Substitutions in a Minibinder Against an ESAT-6-like Protein

The target was an ESAT-6-like protein.

Target sequence: MSDQIRVSTETLQSRAREYGKAANDIRVILNNLQRLQNTLRTEWEGAAFEGFERQFLELKPKVENFADLMQQINTQLDKTAEAMKQNDQALSKNFGIQNG

Starting minibinder: SEEEEEEREQQQQLLIQLIDIDAELMERVAKFIRDIRRDIDKATKRYERSEDEEDGRRRRRRDSSDSKAEVFVLMQEVIAYLSVEIDELESLL

Structure prediction before any mutation:
Amino acid sequence: MSDQIRVSTETLQSRAREYGKAANDIRVILNNLQRLQNTLRTEWEGAAFEGFERQFLELKPKVENFADLMQQINTQLDKTAEAMKQNDQALSKNFGIQNG
Amino acid sequence: SEEEEEEREQQQQLLIQLIDIDAELMERVAKFIRDIRRDIDKATKRYERSEDEEDGRRRRRRDSSDSKAEVFVLMQEVIAYLSVEIDELESLL
């Protein structure tokens, strides 16, 4: 907890990008799973595959929601870093300009 | 104004919450992605090999159906892992 208060804006932006990459990677993973399942449907029959297919269909929106959460964290960390940067600039302006 | 101050305070609170969970969350997400990528790659390669064996190399291996059954088992394992880990990761948020 305590050490994280001192995190730089560059570090926040780097972490934000990692969450954005994770969101994209998760979506690619889901697409790859979908393609593989579609292929297996042409090769596999029976109740076992139907159960598997149902499980995947139920899981899919949960994985998509999780990817969306990762993207939301990316966006929020970027906004926070931007706000911190603008706040530093405003304080520097007020302090430095009037000392001349 | 009041809206700008309230928004900044809300953003600060969100930052503190995200920092508290960030190290555990990102580590687990990275492992999750890495593990599933590996498993999907294995399944894909196994399937592609079974298709090559059927098409041209000789049908000398009845193992084509065994290889596709192995792909199915890997996919079941991936789905089970996804289900558990998504629930666990969401509980951290």
């Amino acid at each position: 907890m305590s050490d994280q208060i001192r995190v730089s804006t560059e570090t926040l932006q780097s972490r934000a990008r990692e969450y954005g990459k994770a969101a994209n990677d998760i979506r690619v993973i889901l697409n790859n799973l979908q393609r593989l399942q579609n292929t297996l449907r042409t090769e596999w029959e029976g109740a076992a595959f139907e159960g598997f297919e149902r499980q995947f269909l139920e899981l899919k929106p949960k994985v998509e929601n999780f990817a969306d959460l990762m993207q939301q964290i990316n966006t929020q960390l970027d906004k926070t870093a931007e706000a911190m940067k603008q706040n530093d600039q405003a304080l520097s302006k007020n302090f430095g300009i009037q000392n001349g | 104004s009041e809206e700008e101050e309230e928004e900044r305070e809300q953003q600060q609170q969100l930052l503190i919450q995200l920092i508290d969970i960030d190290a555990e969350l990102m580590e687990r997400v990275a492992k999750f992605i890495r593990d599933i990528r590996r498993d999907i790659d294995k399944a894909t390669k196994r399937y592609e090999r079974s298709e090559d064996e059927e098409d041209g190399r000789r049908r000398r291996r009845r193992d084509s159906s065994d290889s596709k059954a192995e792909v199915f088992v890997l996919m079941q394992e991936v789905i089970a892992y996804l289900s558990v880990e998504i629930d666990e990761l969401e509980s951290l948020l």

Every structure and binding outcome described here was predicted by computation, not measured.

1. The starting design, as the first template, received Ile19Pro and Leu93Arg. Binder Ile19 had no stable contact, while Leu93 lay against target Leu69 and Ile73. What the pair did, in the prediction, was reduce binding, and it was dropped. Arg93 reached only Leu69. Proline may have disturbed the first helix, or a charge may have suited this hydrophobic patch poorly.

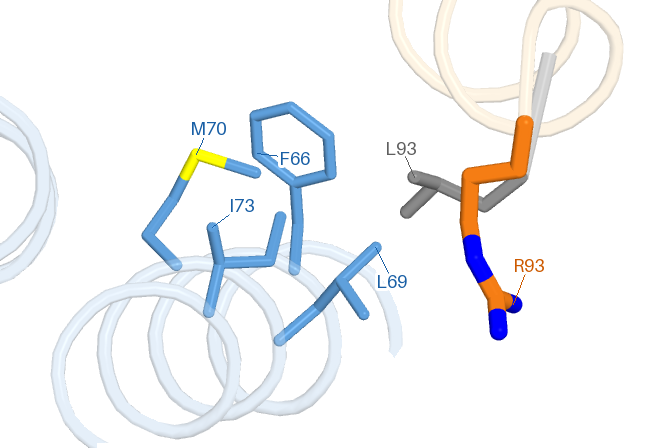
Leu93Arg near target Phe66, Leu69, Met70 and Ile73, with the old side chain gray, the new one orange and target residues blue. Only one of the repeated predictions is pictured each time, with dashes for its possible hydrogen bonds; only those that persist from model to model count as bonds in the text.

2. Ile33Gly and Glu90Asp replaced an isoleucine resting on target Ala22, Asp25, Ile26 and Ile29 and a glutamate against target Phe66. This candidate was expected to bind far more weakly than the template and was discarded. It could not be placed reliably on the target. Glycine, lacking a side chain and favoring helices poorly, was the likelier cause.

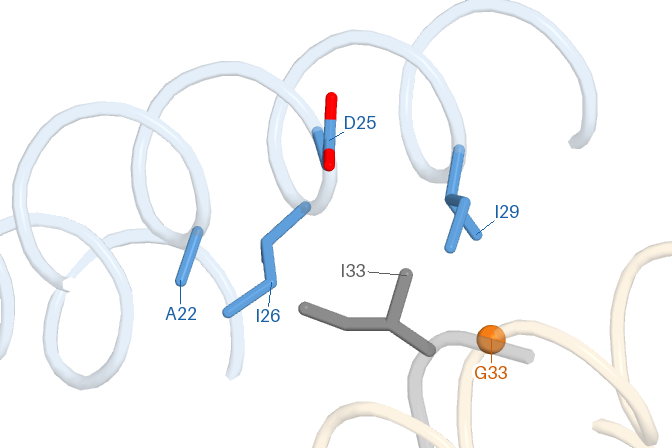
Ile33Gly beside target Ala22, Asp25, Ile26 and Ile29.

3. Arg8Asn changed a residue without lasting contacts, and Ala69Val one that touched target Trp44. Taken together, they made little difference to predicted binding, so the template stayed. Val69 still met Trp44 and Asn8 remained free, suggesting tolerance at both sites.

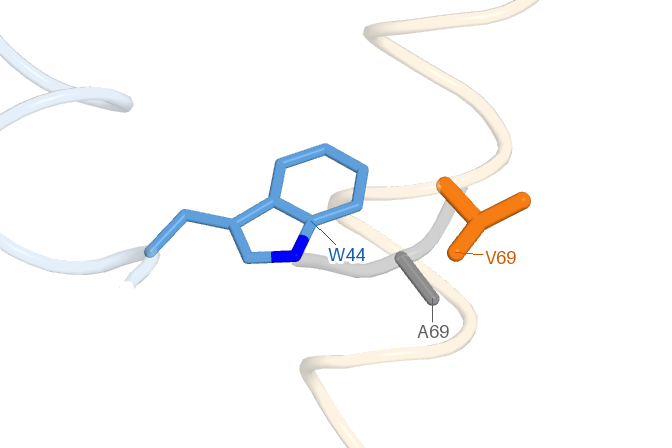
Ala69Val beside target Trp44.

4. The next candidate combined Asp20Ile, Glu51Lys and Leu93His. Binder Asp20 had no regular partner, Glu51 sat near the like-charged target Glu43, and Leu93 touched target Leu69 and Ile73. When modeled, the set appeared to impair binding and was not kept. Ile20 and Lys51 made no stable contacts, His93 retained only Ile73, and binder Leu25 lost target Tyr19. Reduced hydrophobic contact may have outweighed any relief of repulsion.

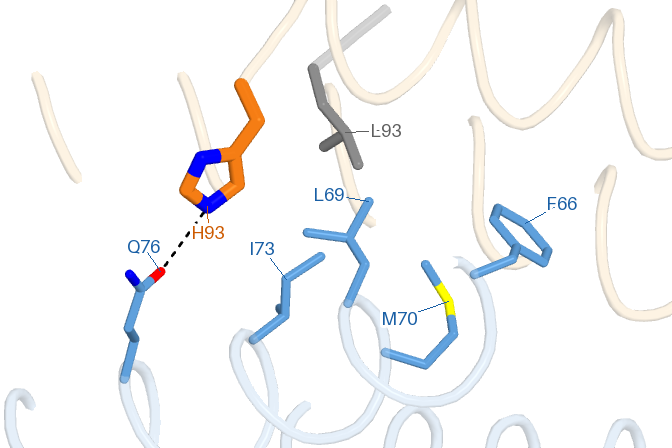
Leu93His near target Phe66, Leu69, Met70, Ile73 and Gln76.

5. Ile19Tyr and Ala80Asn altered binder residues that had no consistent hold on the target. The prediction left this candidate better able to bind, and it became the template. Binder Tyr19 reached target Ile5, and Asn80 hydrogen-bonded to target Gln55, although some contacts with target Trp44, Phe49 and Phe52 lapsed. Either longer side chain could have helped by bridging a gap.

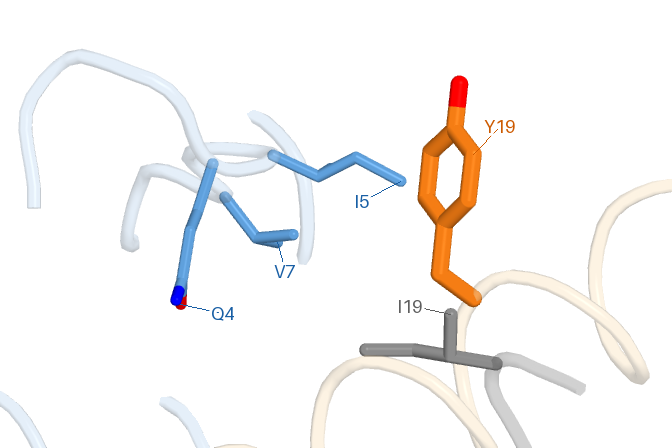
Ile19Tyr near target Gln4, Ile5 and Val7.

6. Arg37Tyr and Phe72Leu came next. Binder Arg37 had formed a salt bridge with target Asp25 and touched Ile29, while Phe72 lay among target Trp44, Ala48 and Phe52. Their computed effect was to reduce binding, and the template stood. Tyr37 hydrogen-bonded to Asp25, and Leu72 kept the old neighbors and added target Phe49. Losing the charge pair or the aromatic ring at position 72 could account for the decline.

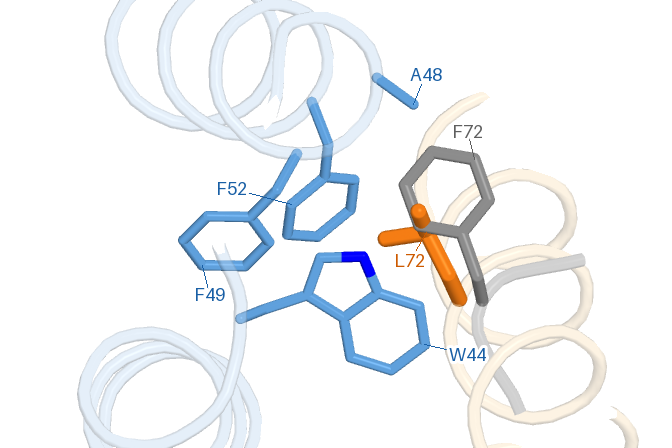
Phe72Leu among target Trp44, Ala48, Phe49 and Phe52.

7. Leu15Met, Val29Tyr and Ile86Tyr were combined. Binder Leu15 had grazed target Thr80 and Met84, Val29 had met target Phe66 and Met70, and Ile86 target Lys62, Val63 and Phe66. Much weaker binding was expected of this candidate, which was set aside. No dependable arrangement of the complex emerged. The bulky tyrosines may have crowded the surface around Phe66.

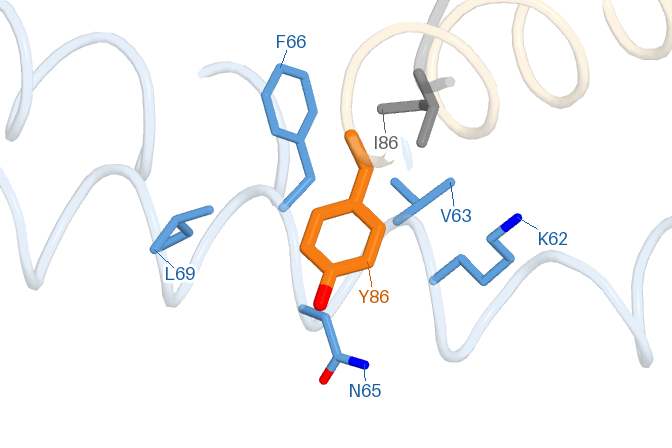
Ile86Tyr near target Lys62, Val63, Asn65, Phe66 and Leu69.

8. Gln11Glu replaced a residue that brushed target Asn87, and Glu51Lys reversed the charge beside target Glu43. As a pair, they left predicted binding about the same and were not adopted. Glu11 skimmed target Ala83, and Lys51 formed a salt bridge with Glu43. That bridge perhaps added little because water competes for charges at an interface's edge.

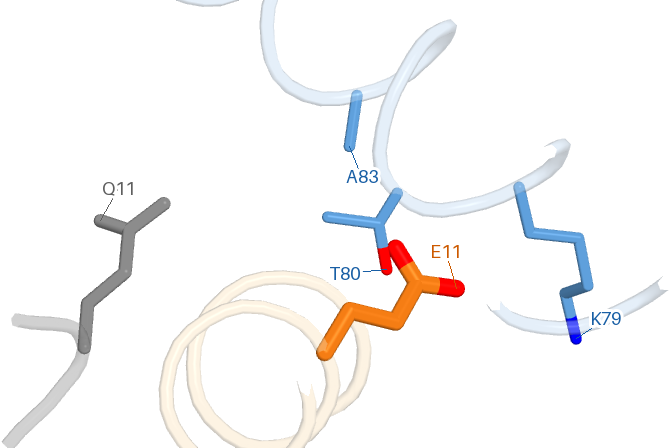
Gln11Glu near target Lys79, Thr80 and Ala83, with the old binder laid onto the new pose.

9. Asp22Asn and Phe32His were made together. Binder Asp22 had formed a salt bridge with target Arg15 and hydrogen-bonded to target Tyr19, while Phe32 rested on target Ile26. In the model, they appeared to impair binding severely, and both were dropped. The binder's position became uncertain. Asparagine nearly matches aspartate in shape, so the missing charge was a plausible cause, as was the more polar ring at position 32.

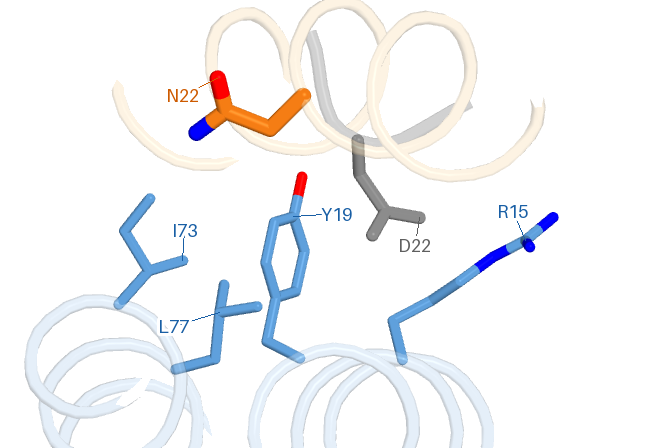
Asp22Asn near target Arg15, Tyr19, Ile73 and Leu77.

10. Arg37Lys and Asp87Glu changed the residues salt-bridged to target Asp25 and Lys62, respectively. The candidate was predicted to be less able to bind, and the template remained. Both bridges survived, so the contacts did not explain the result.

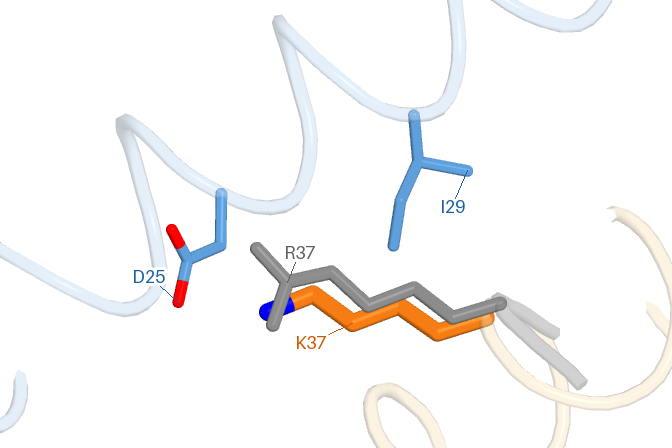
Arg37Lys beside target Asp25 and Ile29.

11. Met26Gly, Ile33Ala and Met75Tyr followed. Binder Met26 had lain against target Glu18 and Tyr19, Ile33 against the patch from target Ala22 to Ile29, and Met75 against target Leu33, Leu36 and Phe52. What they did, by computation, was reduce binding sharply, and the set was discarded. Gly26 kept only a backbone hydrogen bond to target Tyr19, and Ala33 scarcely reached Ile29, while Tyr75 hydrogen-bonded to target Gln37. The truncations probably left gaps along the first helix.

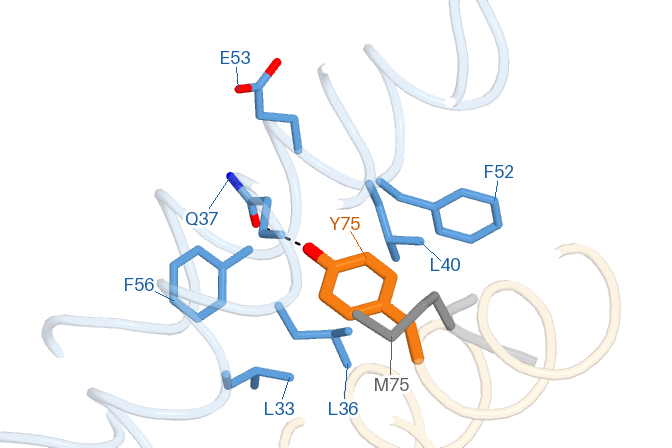
Met75Tyr near target Leu33, Leu36, Gln37, Leu40, Phe52, Glu53 and Phe56.

12. Phe72Tyr altered the ring beside target Trp44, Ala48 and Phe52, and Glu90Val the residue against target Phe66. Binding was expected to be on par with the template, which was retained. Tyr72 kept the same neighbors, while Val90 only grazed Phe66. The site apparently had room for a hydroxyl, and position 90 seemed to contribute little.

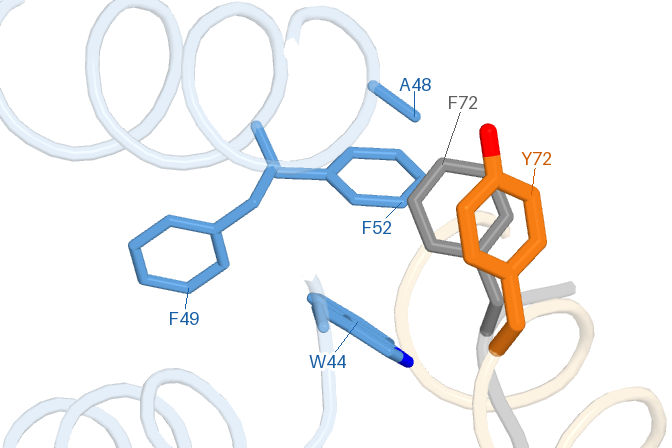
Phe72Tyr among target Trp44, Ala48, Phe49 and Phe52.

13. Phe72Tyr was then paired with Leu89Met, whose leucine had touched target Phe66. This combination scarcely changed predicted binding and was not carried forward. Tyr72 now hydrogen-bonded to the backbone of target Leu40, and Met89 still met Phe66. The new bond may merely have repaid the cost of taking the hydroxyl out of water.

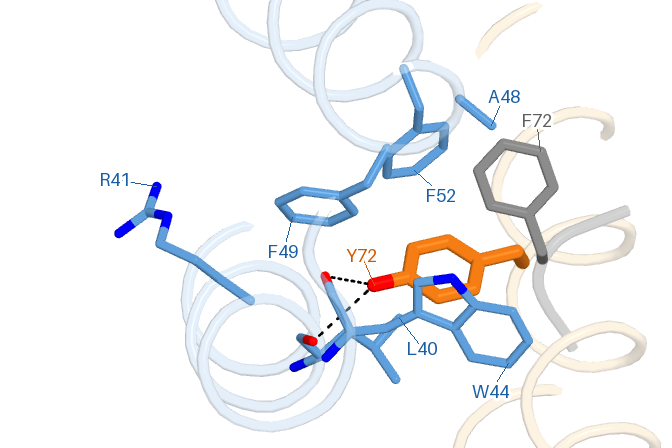
Phe72Tyr near target Leu40, Arg41, Trp44, Ala48, Phe49 and Phe52.

14. Phe72Leu, Leu82Lys and Leu93Ile were introduced. Binder Phe72 had adjoined target Trp44, Ala48 and Phe52, Leu82 target Leu59 and Val63, and Leu93 target Leu69. The modeled set appeared to impair binding, so the template stood. Leu72 held its contacts and Ile93 added target Ile73, but Lys82 lost its hold. A charge facing hydrophobic residues probably hurt, though the smaller Leu72 may also have contributed.

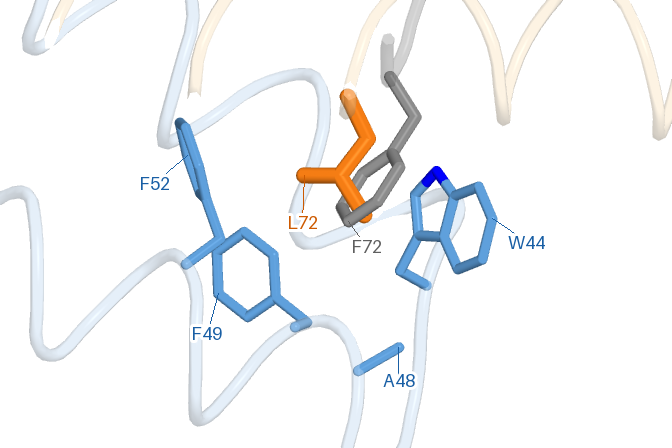
Phe72Leu beside target Trp44, Ala48, Phe49 and Phe52.

15. Tyr19Met and Asp22Trp replaced the binder tyrosine touching target Ile5 and the aspartate bonded to target Arg15 and Tyr19. The prediction left this candidate far less able to bind, and it was dropped. Met19 met target Val7 and Leu12, and Trp22 lay against target Tyr19 and Leu77, but the salt bridge was gone. As in candidate 9, this suggested that position 22 needed its negative charge, though neither candidate isolated it.

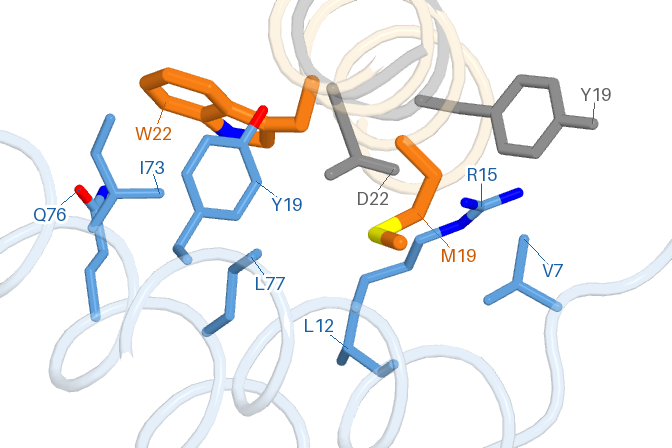
Asp22Trp and Tyr19Met near target Val7, Leu12, Arg15, Tyr19, Ile73, Gln76 and Leu77.

16. Glu51Gln, Ile79Leu and Glu90Asp were combined. Binder Glu51 had neighbored target Glu43, Ile79 had lain among target Phe52, Gln55, Phe56 and Leu59, and Glu90 had touched target Phe66. Their net effect was to leave computed binding much as it was, and none was kept. Leu79 preserved those contacts, while Gln51 and Asp90 only brushed their partners. The tolerance of Asp90 here further implicated Ile33Gly in candidate 2.

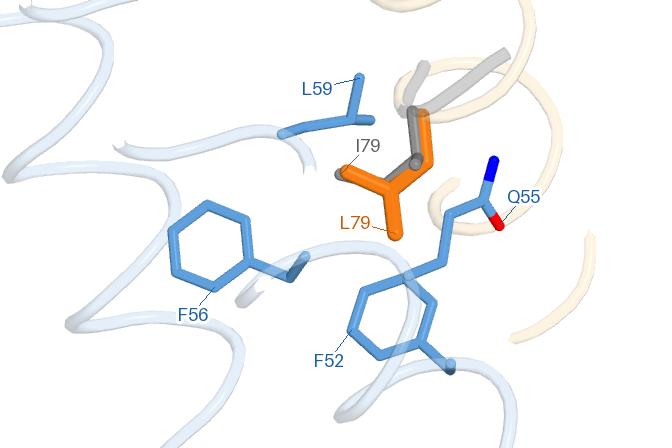
Ile79Leu among target Phe52, Gln55, Phe56 and Leu59.

17. Leu89Gly and Leu93Phe changed the leucines against target Phe66 and Leu69, respectively. The candidate was expected to bind much more weakly than the template and was discarded. Phe93 touched target Leu69 and Ile73, but Gly89 hardly reached Phe66. Glycine probably uncovered that ring and loosened the end of the second helix, though a cost from Phe93 could not be excluded.

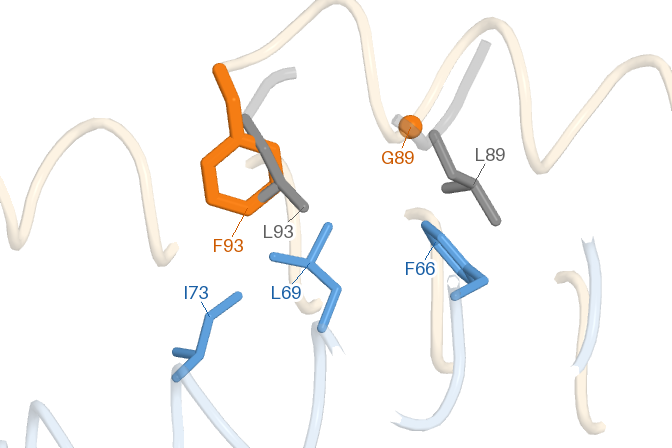
Leu93Phe and Leu89Gly near target Phe66, Leu69 and Ile73.

18. Leu15Ile, Met26Lys and Leu93Val came next. Binder Leu15 had skimmed target Thr80 and Met84, Met26 had met target Glu18 and Tyr19, and Leu93 target Leu69. Together they made no clear difference to predicted binding, and the template stayed. Ile15 rested on Thr80, Val93 on target Ile73, and Lys26 on target Arg15 despite their like charges. Lysine's long chain perhaps filled space that glycine had left empty.

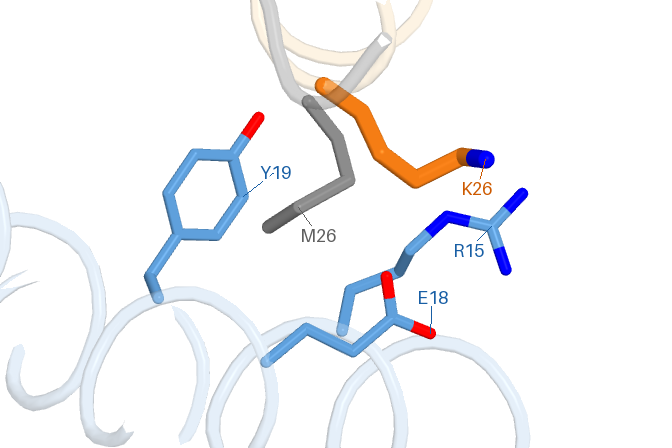
Met26Lys near target Arg15, Glu18 and Tyr19.

19. Leu14Tyr, Ile33Lys and Met75Tyr were made together. Binder Leu14 had lacked a stable partner, Ile33 had covered target Ala22, Asp25, Ile26 and Ile29, and Met75 had touched target Leu33, Leu36 and Phe52. When modeled, the set appeared to enhance binding, and it became the template. Tyr14 reached target Gln76. Lys33 stayed against Ile29 and formed a salt bridge with Asp25, while Tyr75 met target Leu36 and Leu40 and hydrogen-bonded to Gln37. Both plausibly joined hydrophobic contact to a matched polar partner, but no substitution could be credited alone.

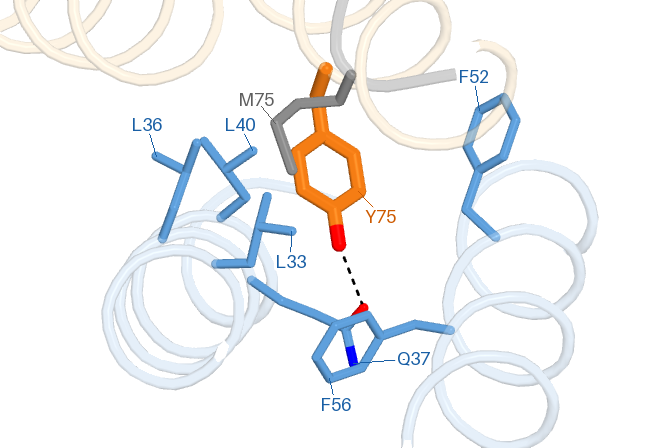
Met75Tyr near target Leu33, Leu36, Gln37, Leu40, Phe52 and Phe56.

Candidate 19 was the best overall, predicted to bind far better than the starting design through a confidently modeled interface. It carried Leu14Tyr, Ile19Tyr, Ile33Lys, Met75Tyr and Ala80Asn, although the contacts first made by binder Tyr19 and Asn80 were no longer evident.

Final sequence: SEEEEEEREQQQQYLIQLYDIDAELMERVAKFKRDIRRDIDKATKRYERSEDEEDGRRRRRRDSSDSKAEVFVLYQEVINYLSVEIDELESLL

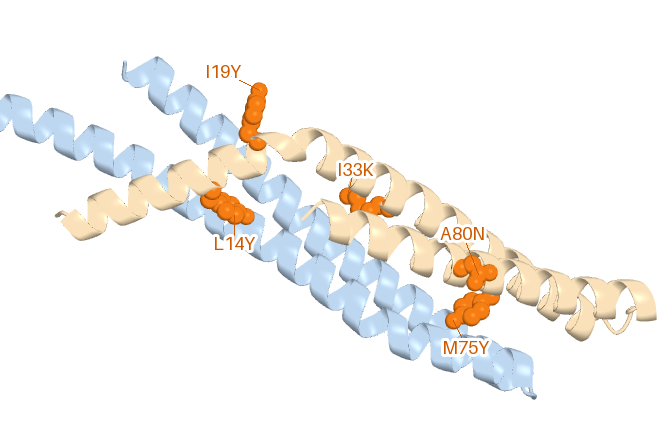
The whole final complex, with the target pale blue, the binder pale orange and side chains that differ from the start as orange spheres.

The predictions favored a hydrophobic core flanked by matched polar groups, although every candidate combined substitutions, so single-site preferences remained inferences. Binder Val29, Ile86 and Leu89 covered target Phe66, Leu82 met target Leu59 and Val63, and isoleucine or leucine at 79 met target Phe56. These sites seemed to suit medium-sized nonpolar side chains. Phenylalanine or tyrosine was favored at 72, beside target Trp44 and Phe52, and the best design had tyrosine at 14, 19 and 75. Its salt bridges joined binder Asp22 to target Arg15, binder Lys33 and Arg37 to target Asp25, and binder Asp87 to target Lys62. Positions 51 and 90 appeared forgiving.

The predictions argued against removing the charge at 22, replacing Arg37, shrinking 26, 33 or 89 to very small residues, crowding 29 and 86 with tyrosine, placing lysine at 82 or polar residues at 93, and putting proline within a helix.